The target is a GNAT family acetyltransferase from Thermoplasmata.

Target sequence: MEDRADMRLEFIGPDKAEEISEIAFPLFREVYSNVPPDVVEGFLQETQTPEAIRRHMETGLEYAYIVSGGEKAGYVAFGIDDAGMYLSKFYFFKEYRRMGLGSEVLAYVESRAREAGVKTIHLDVNRDNTPAISFYRKHGFVKGEDITFRRVVMRKTLSD

Starting minibinder sequence: SRRDKLVKVVFRKDGVKYIIEVQGMEKMEETLRKFAKEQNFSEETYKELLKIGYYTFYLMLSDQ

Folding the sequences together gives this model.
Amino acid sequence: MEDRADMRLEFIGPDKAEEISEIAFPLFREVYSNVPPDVVEGFLQETQTPEAIRRHMETGLEYAYIVSGGEKAGYVAFGIDDAGMYLSKFYFFKEYRRMGLGSEVLAYVESRAREAGVKTIHLDVNRDNTPAISFYRKHGFVKGEDITFRRVVMRKTLSD
Amino acid sequence: SRRDKLVKVVFRKDGVKYIIEVQGMEKMEETLRKFAKEQNFSEETYKELLKIGYYTFYLMLSDQ
């Protein structure tokens, strides 16, 4: 029982916006190291300050820590828009990547979408990110339209 | 659609900060080209602006 690291989502509210912001700044710098630093910094100041994160939550975006074995392994953010359940953020800290936790998080997001009566989950992925595309295809996502030169929408239609 | 989202492209050149509002990815090149002509930007400066616009949309759409 206690030998298995269980994954759970710890949903968080506006009182954790400072904590999420402190996590996001170094994480985004690492994840988007291929983007001009001034653009990354501008993005962070626009969208990842505590105030911006609180605003995201107020407009309906649900944030949760991904917790494995009692430790924060990453975080996820999702919410409903005109196209269904949007998986907005889905990040693991470097140490927790490739541990199989992504499947459990997706299953939870699907459960939440079903509870809300939503038939589609959608997300955006870099067209060249073959591992991520393979992961999402394994979980029933299908490529849709291109968004930018290198990004594509992936969608999963939820069955009954 | 997220492709139609209003996005602010922030561009800094020679100590000047420009903010260009772009209505969706489809209009990005057209909007930035028009802006560059209005500012009398060189072709080199326009290419810099376009690169910043591309990465701005890349991040904004990736995080949406």

All structures and binding effects here are computed from models of the complex, not measured.

Step 1 mutates the starting binder with Y54->Q, in helix 2, and predicted binding is much stronger. The start cannot be placed reliably on the target, whereas this variant settles with Q54 against target F149. A smaller, flexible, polar side chain may fit beside that target loop more easily than a rigid ring, though there are no earlier contacts to compare. This variant becomes the baseline.

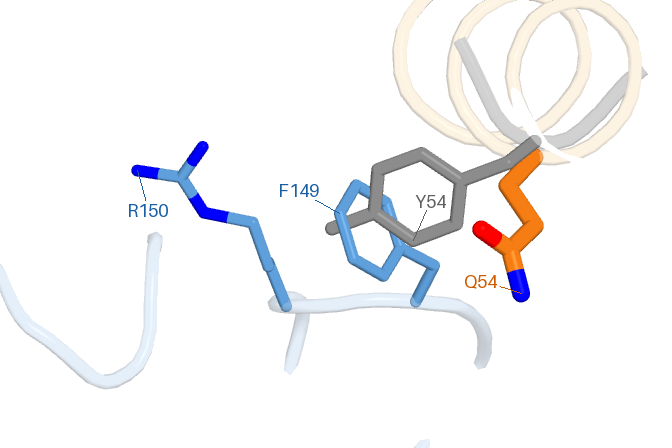
Y54->Q is shown with target F149 and R150, with the old side chain in gray, the new one in orange and target residues in blue. In every panel, a dashed line is a polar contact in that particular model; the text goes by what most predictions agree on, which may be fewer bonds.

Step 2 tries F57->Y in helix 2. Predicted binding is weaker than for the baseline. Either ring only grazes target T148, so the contacts do not explain the difference. The added hydroxyl gains no hydrogen bond to the target, and F57 stays.

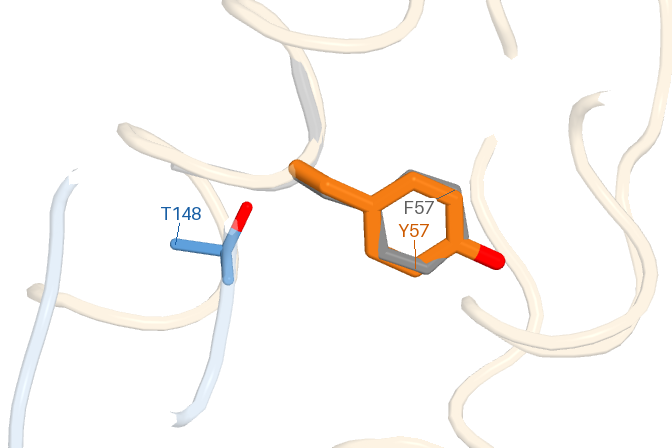
F57->Y is shown beside target T148.

Step 3, K51->E in helix 2, gives weaker predicted binding. Neither side chain keeps a lasting contact with the target, but binder Y55 loses its hydrogen bond to target R150. The charge reversal may act indirectly, by shifting this part of the helix or altering its electrostatics. The mutation is dropped.

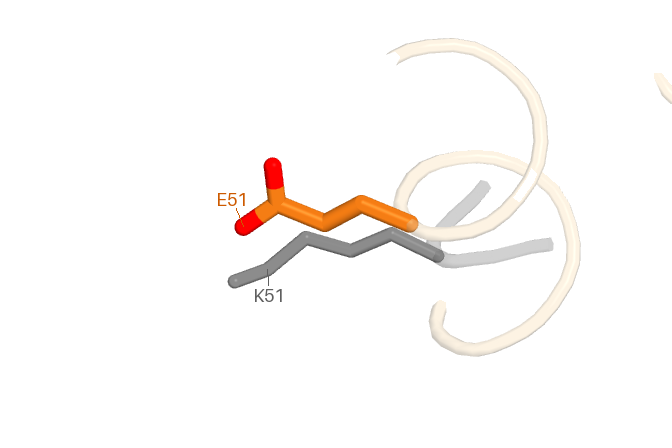
K51->E is shown, with no target residue near enough to draw.

Step 4 makes M60->Y in helix 2, and predicted binding weakens. M60 lies against F43, E46 and T47 on a target helix. Tyrosine still meets target F43 and E46 and adds a hydrogen bond to the latter, but lets go of target T47. Flexible methionine probably follows this surface better than a flat ring does, and the baseline keeps it.

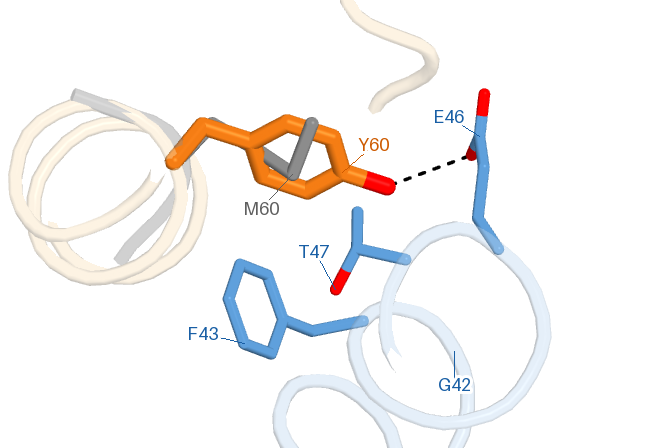
M60->Y is shown with target G42, F43, E46 and T47.

Step 5 tests R3->K in the binder's N-terminal loop, with weaker predicted binding as the result. Both residues rest against target I147, but only arginine hydrogen-bonds to the backbone of target D146. Since the charge is unchanged, the reach and shape of the guanidinium group seem to be what matters. R3 is retained.

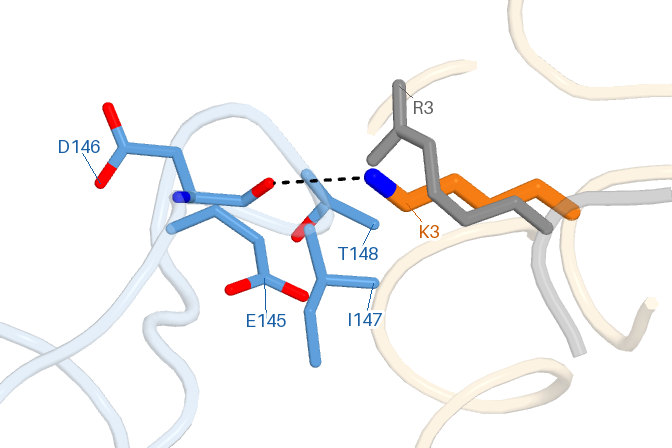
R3->K is shown with target E145, D146, I147 and T148.

Step 6 combines R2->L, M25->F, Q54->L and S62->E. Predicted binding is much weaker, and the models no longer give a trustworthy complex. In the baseline, R2 forms a salt bridge with target D124 and a hydrogen bond to target Y86. M25, in helix 1, touches target T148, and Q54 touches target F149. S62 sits against target R151 and hydrogen-bonds through its backbone to target Y86. Leucine cannot make the polar bonds of R2, and glutamate at 62 could be repelled by target D124, but no single mutation can be blamed. The set is discarded.

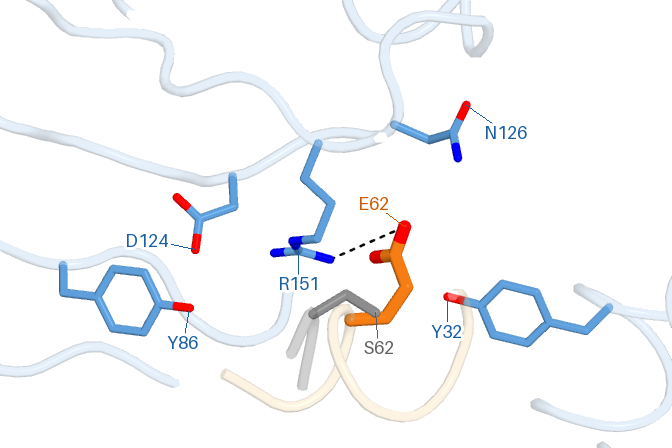
S62->E is shown with target Y32, Y86, D124, N126 and R151.

Step 7 combines Y58->D, L61->Y and D63->E, all in helix 2, and predicted binding is stronger. Y58 lies among target Y32, V35, R150 and R151 and hydrogen-bonds to target N126. D58 instead engages the target loop, with hydrogen bonds to T148 and the backbone of F149 and R150, plus a salt bridge with R150. A compact carboxylate is well suited to a loop that offers backbone NH groups next to a positive side chain.

At binder position 63, aspartate only skims the target, while the longer glutamate hydrogen-bonds to target Y32 and Y91, leans on target F43 and pairs with target R151. Y61 keeps leucine's contact with target T148 but not with target I147. Elsewhere, binder R12 meets target D38, and binder M25 and M28 close onto target F149. Binder R2 gives up its hydrogen bond to target Y86, and binder Y55 loses its contact with target F149 and hydrogen bond to target R150. The new polar bonds plausibly outweigh these losses, although no mutation is isolated. All three enter the baseline.

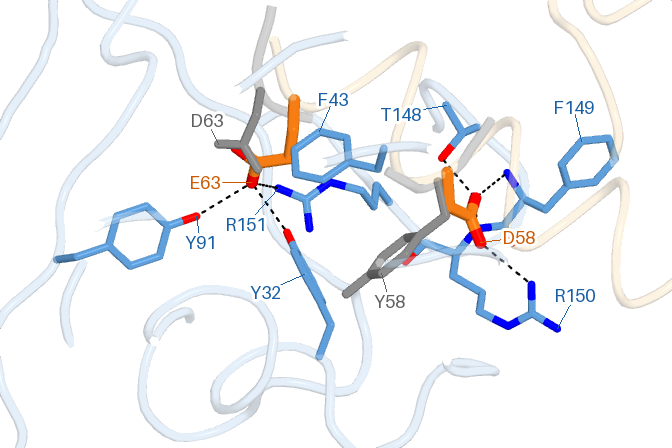
Y58->D and D63->E are shown with target Y32, F43, Y91 and T148 through R151.

Step 8 applies R2->V, F57->Y and D58->L, which together make predicted binding much weaker. No dependable placement remains. Valine cannot replace the salt bridge from R2 to target D124, and leucine, though close to aspartate in shape, cannot form the polar bonds of D58 with the target loop. F57, which now touches target F149, takes a mutation already unfavorable alone in step 2. Any of these may contribute, and the baseline stands.

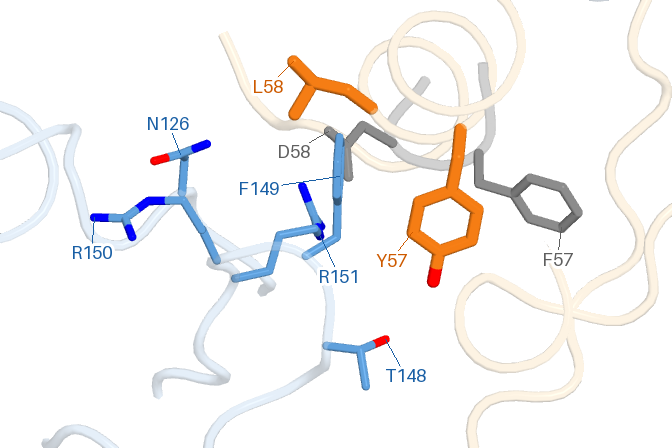
D58->L and F57->Y are shown with target N126 and T148 through R151.

Step 9 applies V16->K, R33->K, I52->W and S62->G. Predicted binding comes out stronger. Binder positions 16, in strand 2, and 33, in helix 1, have no persistent target contact before or after. In helix 2, I52 touches target P36 and V39, and the broad ring of W52 extends that coverage to target D38. G62 gives up serine's hydrogen bonds to target Y86, D124 and R151 and only brushes those residues.

Meanwhile binder V10 gains contact with target D38, and Q54 gains a hydrogen bond to target R150. Binder Y55 leaves target V39, and D58 fits less closely against target F149. Wider coverage by tryptophan and room freed by glycine are both possible causes, but this step cannot separate them. The four mutations are carried forward as the baseline.

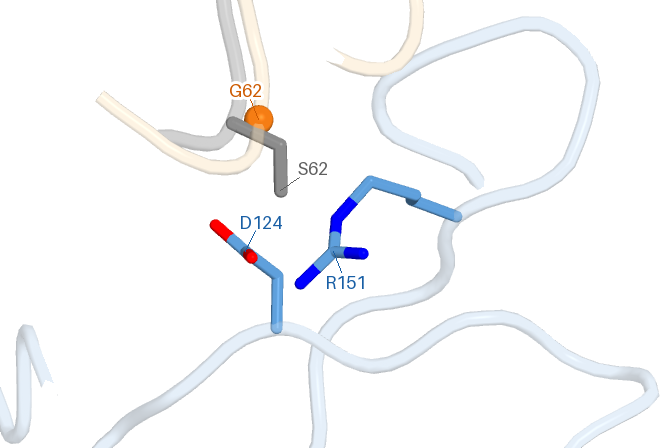
S62->G is shown with target D124 and R151.

Step 10 introduces V10->I, W52->I and Q54->K, and predicted binding is weaker. V10, in strand 1, sits against target D38 and V39, whereas I10 just grazes target G42. I52 loses tryptophan's contact with target D38. K54 still touches target F149 but lacks the hydrogen bond to target R150, and it brings a positive charge near that arginine. The backbone bond from binder Q64 to target K89 also goes. New contacts from binder Y55 to target V39 and from L59 to target V35 apparently fail to compensate, and the baseline is unchanged.

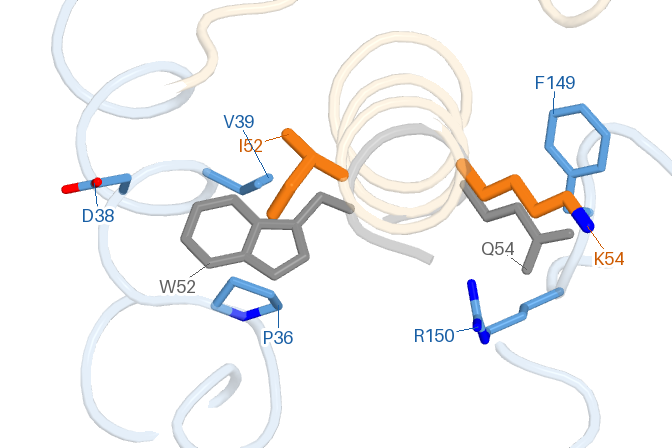
W52->I and Q54->K are shown with target P36, D38, V39, F149 and R150.

Step 11 repeats M60->Y on the current baseline. Once again, predicted binding is weaker. As in step 4, tyrosine trades contact with target T47 for a hydrogen bond to target E46. Binder L59 also picks up target V39, and the backbone bond of Q64 moves from target K89 to S88. The same result in two backgrounds suggests that a close fit matters more here than an added polar bond. M60 stays.

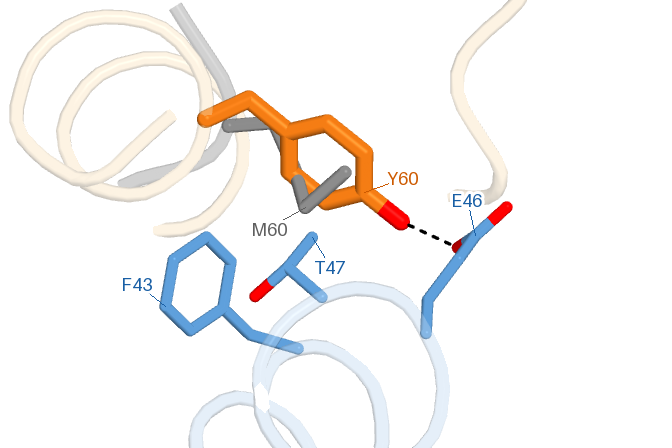
M60->Y is shown with target F43, E46 and T47.

Step 12 groups M25->Y, W52->I and E63->D, giving weaker predicted binding. D63 keeps the hydrogen bonds to target Y32 and Y91 and lies against target F28 and F43, but loses the salt bridge with target R151, presumably because it is shorter. Y25 shifts toward target I147 and T148 and hydrogen-bonds to the backbone of target F149. Binder I52 and V10 lose contact with target D38, binder M28 leaves target F149, and Q54 loses its hydrogen bond to target R150. Binder R2 gains contact with target Y86, and Y55 with target V39 and F149. The cost may be shared among the mutations, and none is kept.

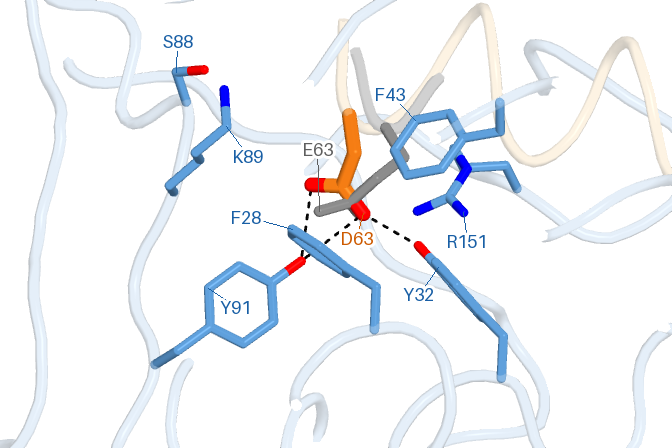
E63->D is shown with target F28, Y32, F43, S88, K89, Y91 and R151.

Step 13 makes W52->T, Y61->W and G62->S, and predicted binding is much weaker. The small threonine leaves target P36 and D38 and hardly reaches target V39. W61 settles against target I147 and T148, while S62 recovers none of its earlier hydrogen bonds. Binder E63, although unmutated, loses its hydrogen bonds to target Y32 and Y91 and moves against target T47. This suggests that the end of helix 2 sits differently, though the responsible mutation is unclear. The baseline holds.

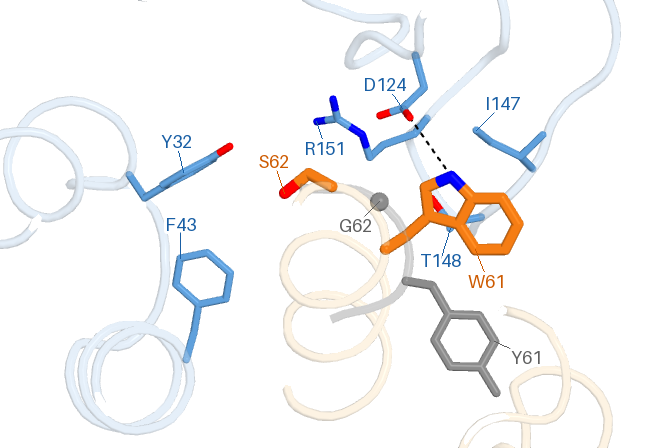
G62->S and Y61->W are shown with target Y32, F43, D124, I147, T148 and R151.

Step 14 tests V10->F, R12->L and D58->L. The result is much weaker predicted binding, with no reliable arrangement of the complex. Leucines replace the charged residues that pair with the target: R12, in strand 1, with target D38, and D58 with target R150. Phenylalanine may also be too bulky where V10 meets target D38 and V39. D58->L is shared with step 8, which makes it a suspect, but neither step isolates it. The mutations are set aside.

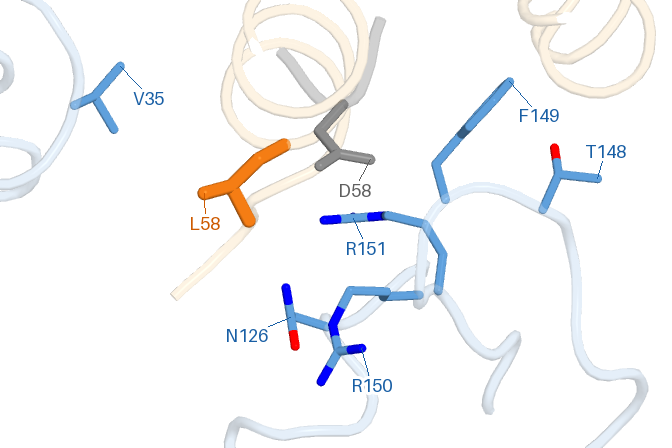
D58->L is shown with target V35, N126 and T148 through R151.

Step 15 tries L59->V in helix 2, and predicted binding becomes much weaker. L59 fits against a hydrophobic patch formed by target Y32, V40 and F43. The shorter valine keeps the aromatic contacts but no longer reaches target V40, and closer contact between binder D58 and target F149 does not make up for it. An underfilled patch is the likely cause, perhaps compounded by valine's lower preference for helices. L59 is retained.

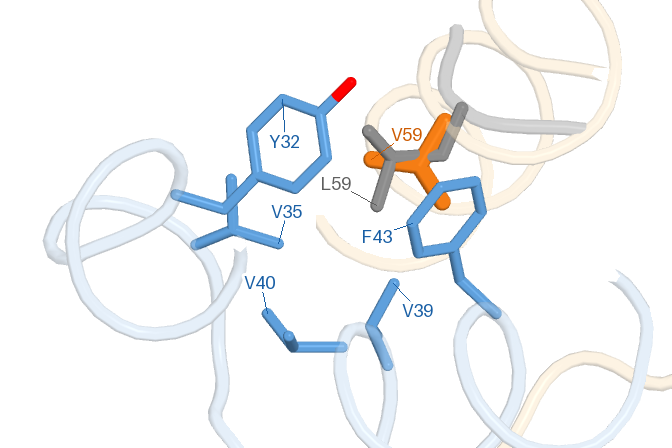
L59->V is shown with target Y32, V35, V39, V40 and F43.

Step 16, W52->V, weakens predicted binding. Valine holds on to target V39 but loses target P36 and D38. The effect spreads: binder V10 leaves target D38, and binder M25 and M28 leave target F149, while Y55 gains target V39 and F149 and D58 draws closer to target T148. This lone mutation supports the inference that a broad side chain at 52 helps seat the binder, consistent with steps 10, 12 and 13. W52 stays.

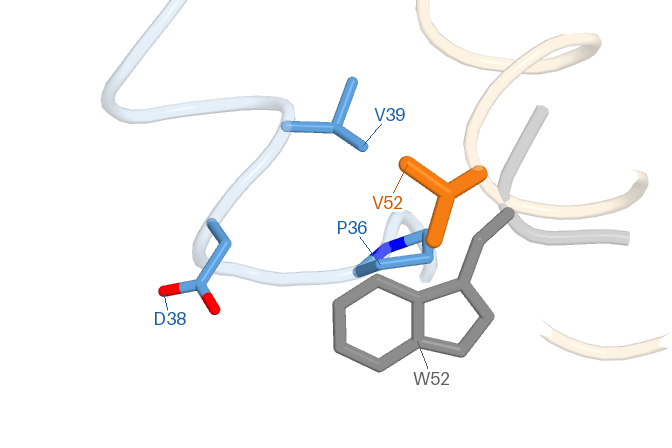
W52->V is shown with target P36, D38 and V39.

Step 17 combines R2->A, D58->S and Y61->E. Predicted binding is much weaker. Binder position 2 has no sustained target contact here as either residue. S58 loses aspartate's hydrogen bonds and salt bridge to the target loop and only skims target N126 and R151. Where Y61 lightly touches target T148, E61 lies against target R151 and puts its negative charge close to target D124. Hydrogen bonds from binder Q54 to target R150 and from E63 to target Y32 and Y91 also disappear. Lost anchoring and charge repulsion may both contribute, and the set is rejected.

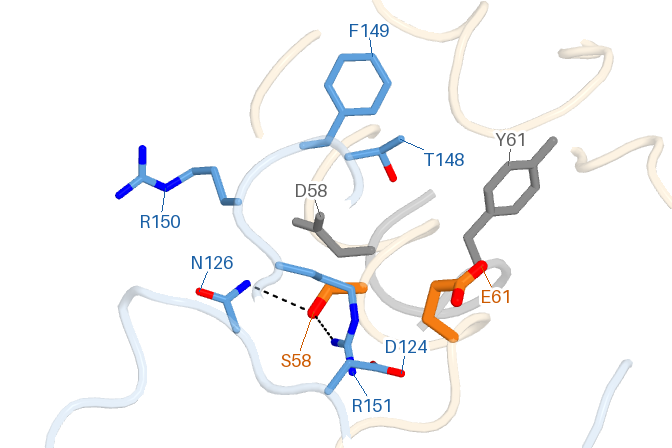
D58->S and Y61->E are shown with target D124, N126 and T148 through R151.

The best design overall is the baseline from step 9, which carries V16->K, R33->K, I52->W, Y54->Q, Y58->D, L61->Y, S62->G and D63->E. Its predicted binding is much stronger than that of the start, and its interface is modelled with confidence.

Final sequence: SRRDKLVKVVFRKDGKKYIIEVQGMEKMEETLKKFAKEQNFSEETYKELLKWGQYTFDLMYGEQ

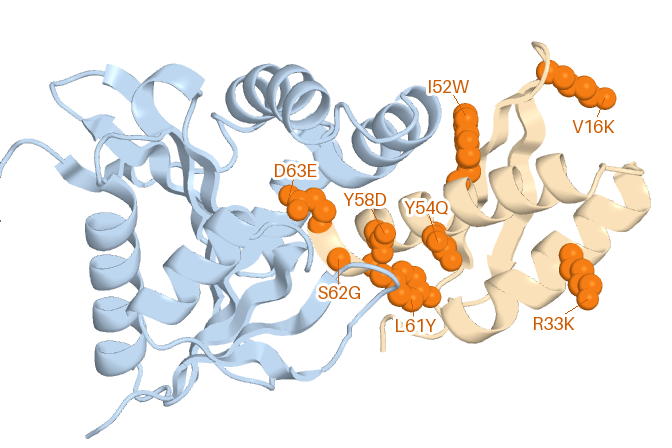
The whole final complex is shown with the target in pale blue, the binder in pale orange and the side chains that differ from the start as orange spheres.

Against this target, the predictions favor an interface carried mainly by binder helix 2. Its nonpolar contacts call for a broad tryptophan at 52 over target P36, D38 and V39, leucine at 59 against target Y32, V40 and F43, and flexible methionine at 60 along target F43, E46 and T47. Single mutations support each of these. They also support phenylalanine over tyrosine at 57 and glutamine over tyrosine at 54, both beside target F149.

For the polar contacts, the predictions favor aspartate at 58 to hold the target loop from T148 to R150, and glutamate at 63 to reach target Y32, Y91 and R151. The evidence for both comes from grouped mutations. Around this core, binder V10 and R12 engage target D38, binder M25 and M28 flank target F149, and arginine is preferred to lysine at binder position 3.

The predictions disfavor smaller side chains at binder positions 52 and 59, tyrosine at 54, 57 or 60, and glutamate at 51. With less certainty, they also argue against leucine or serine at 58, a shorter acid at 63, and glutamate at 61 or 62, near target D124.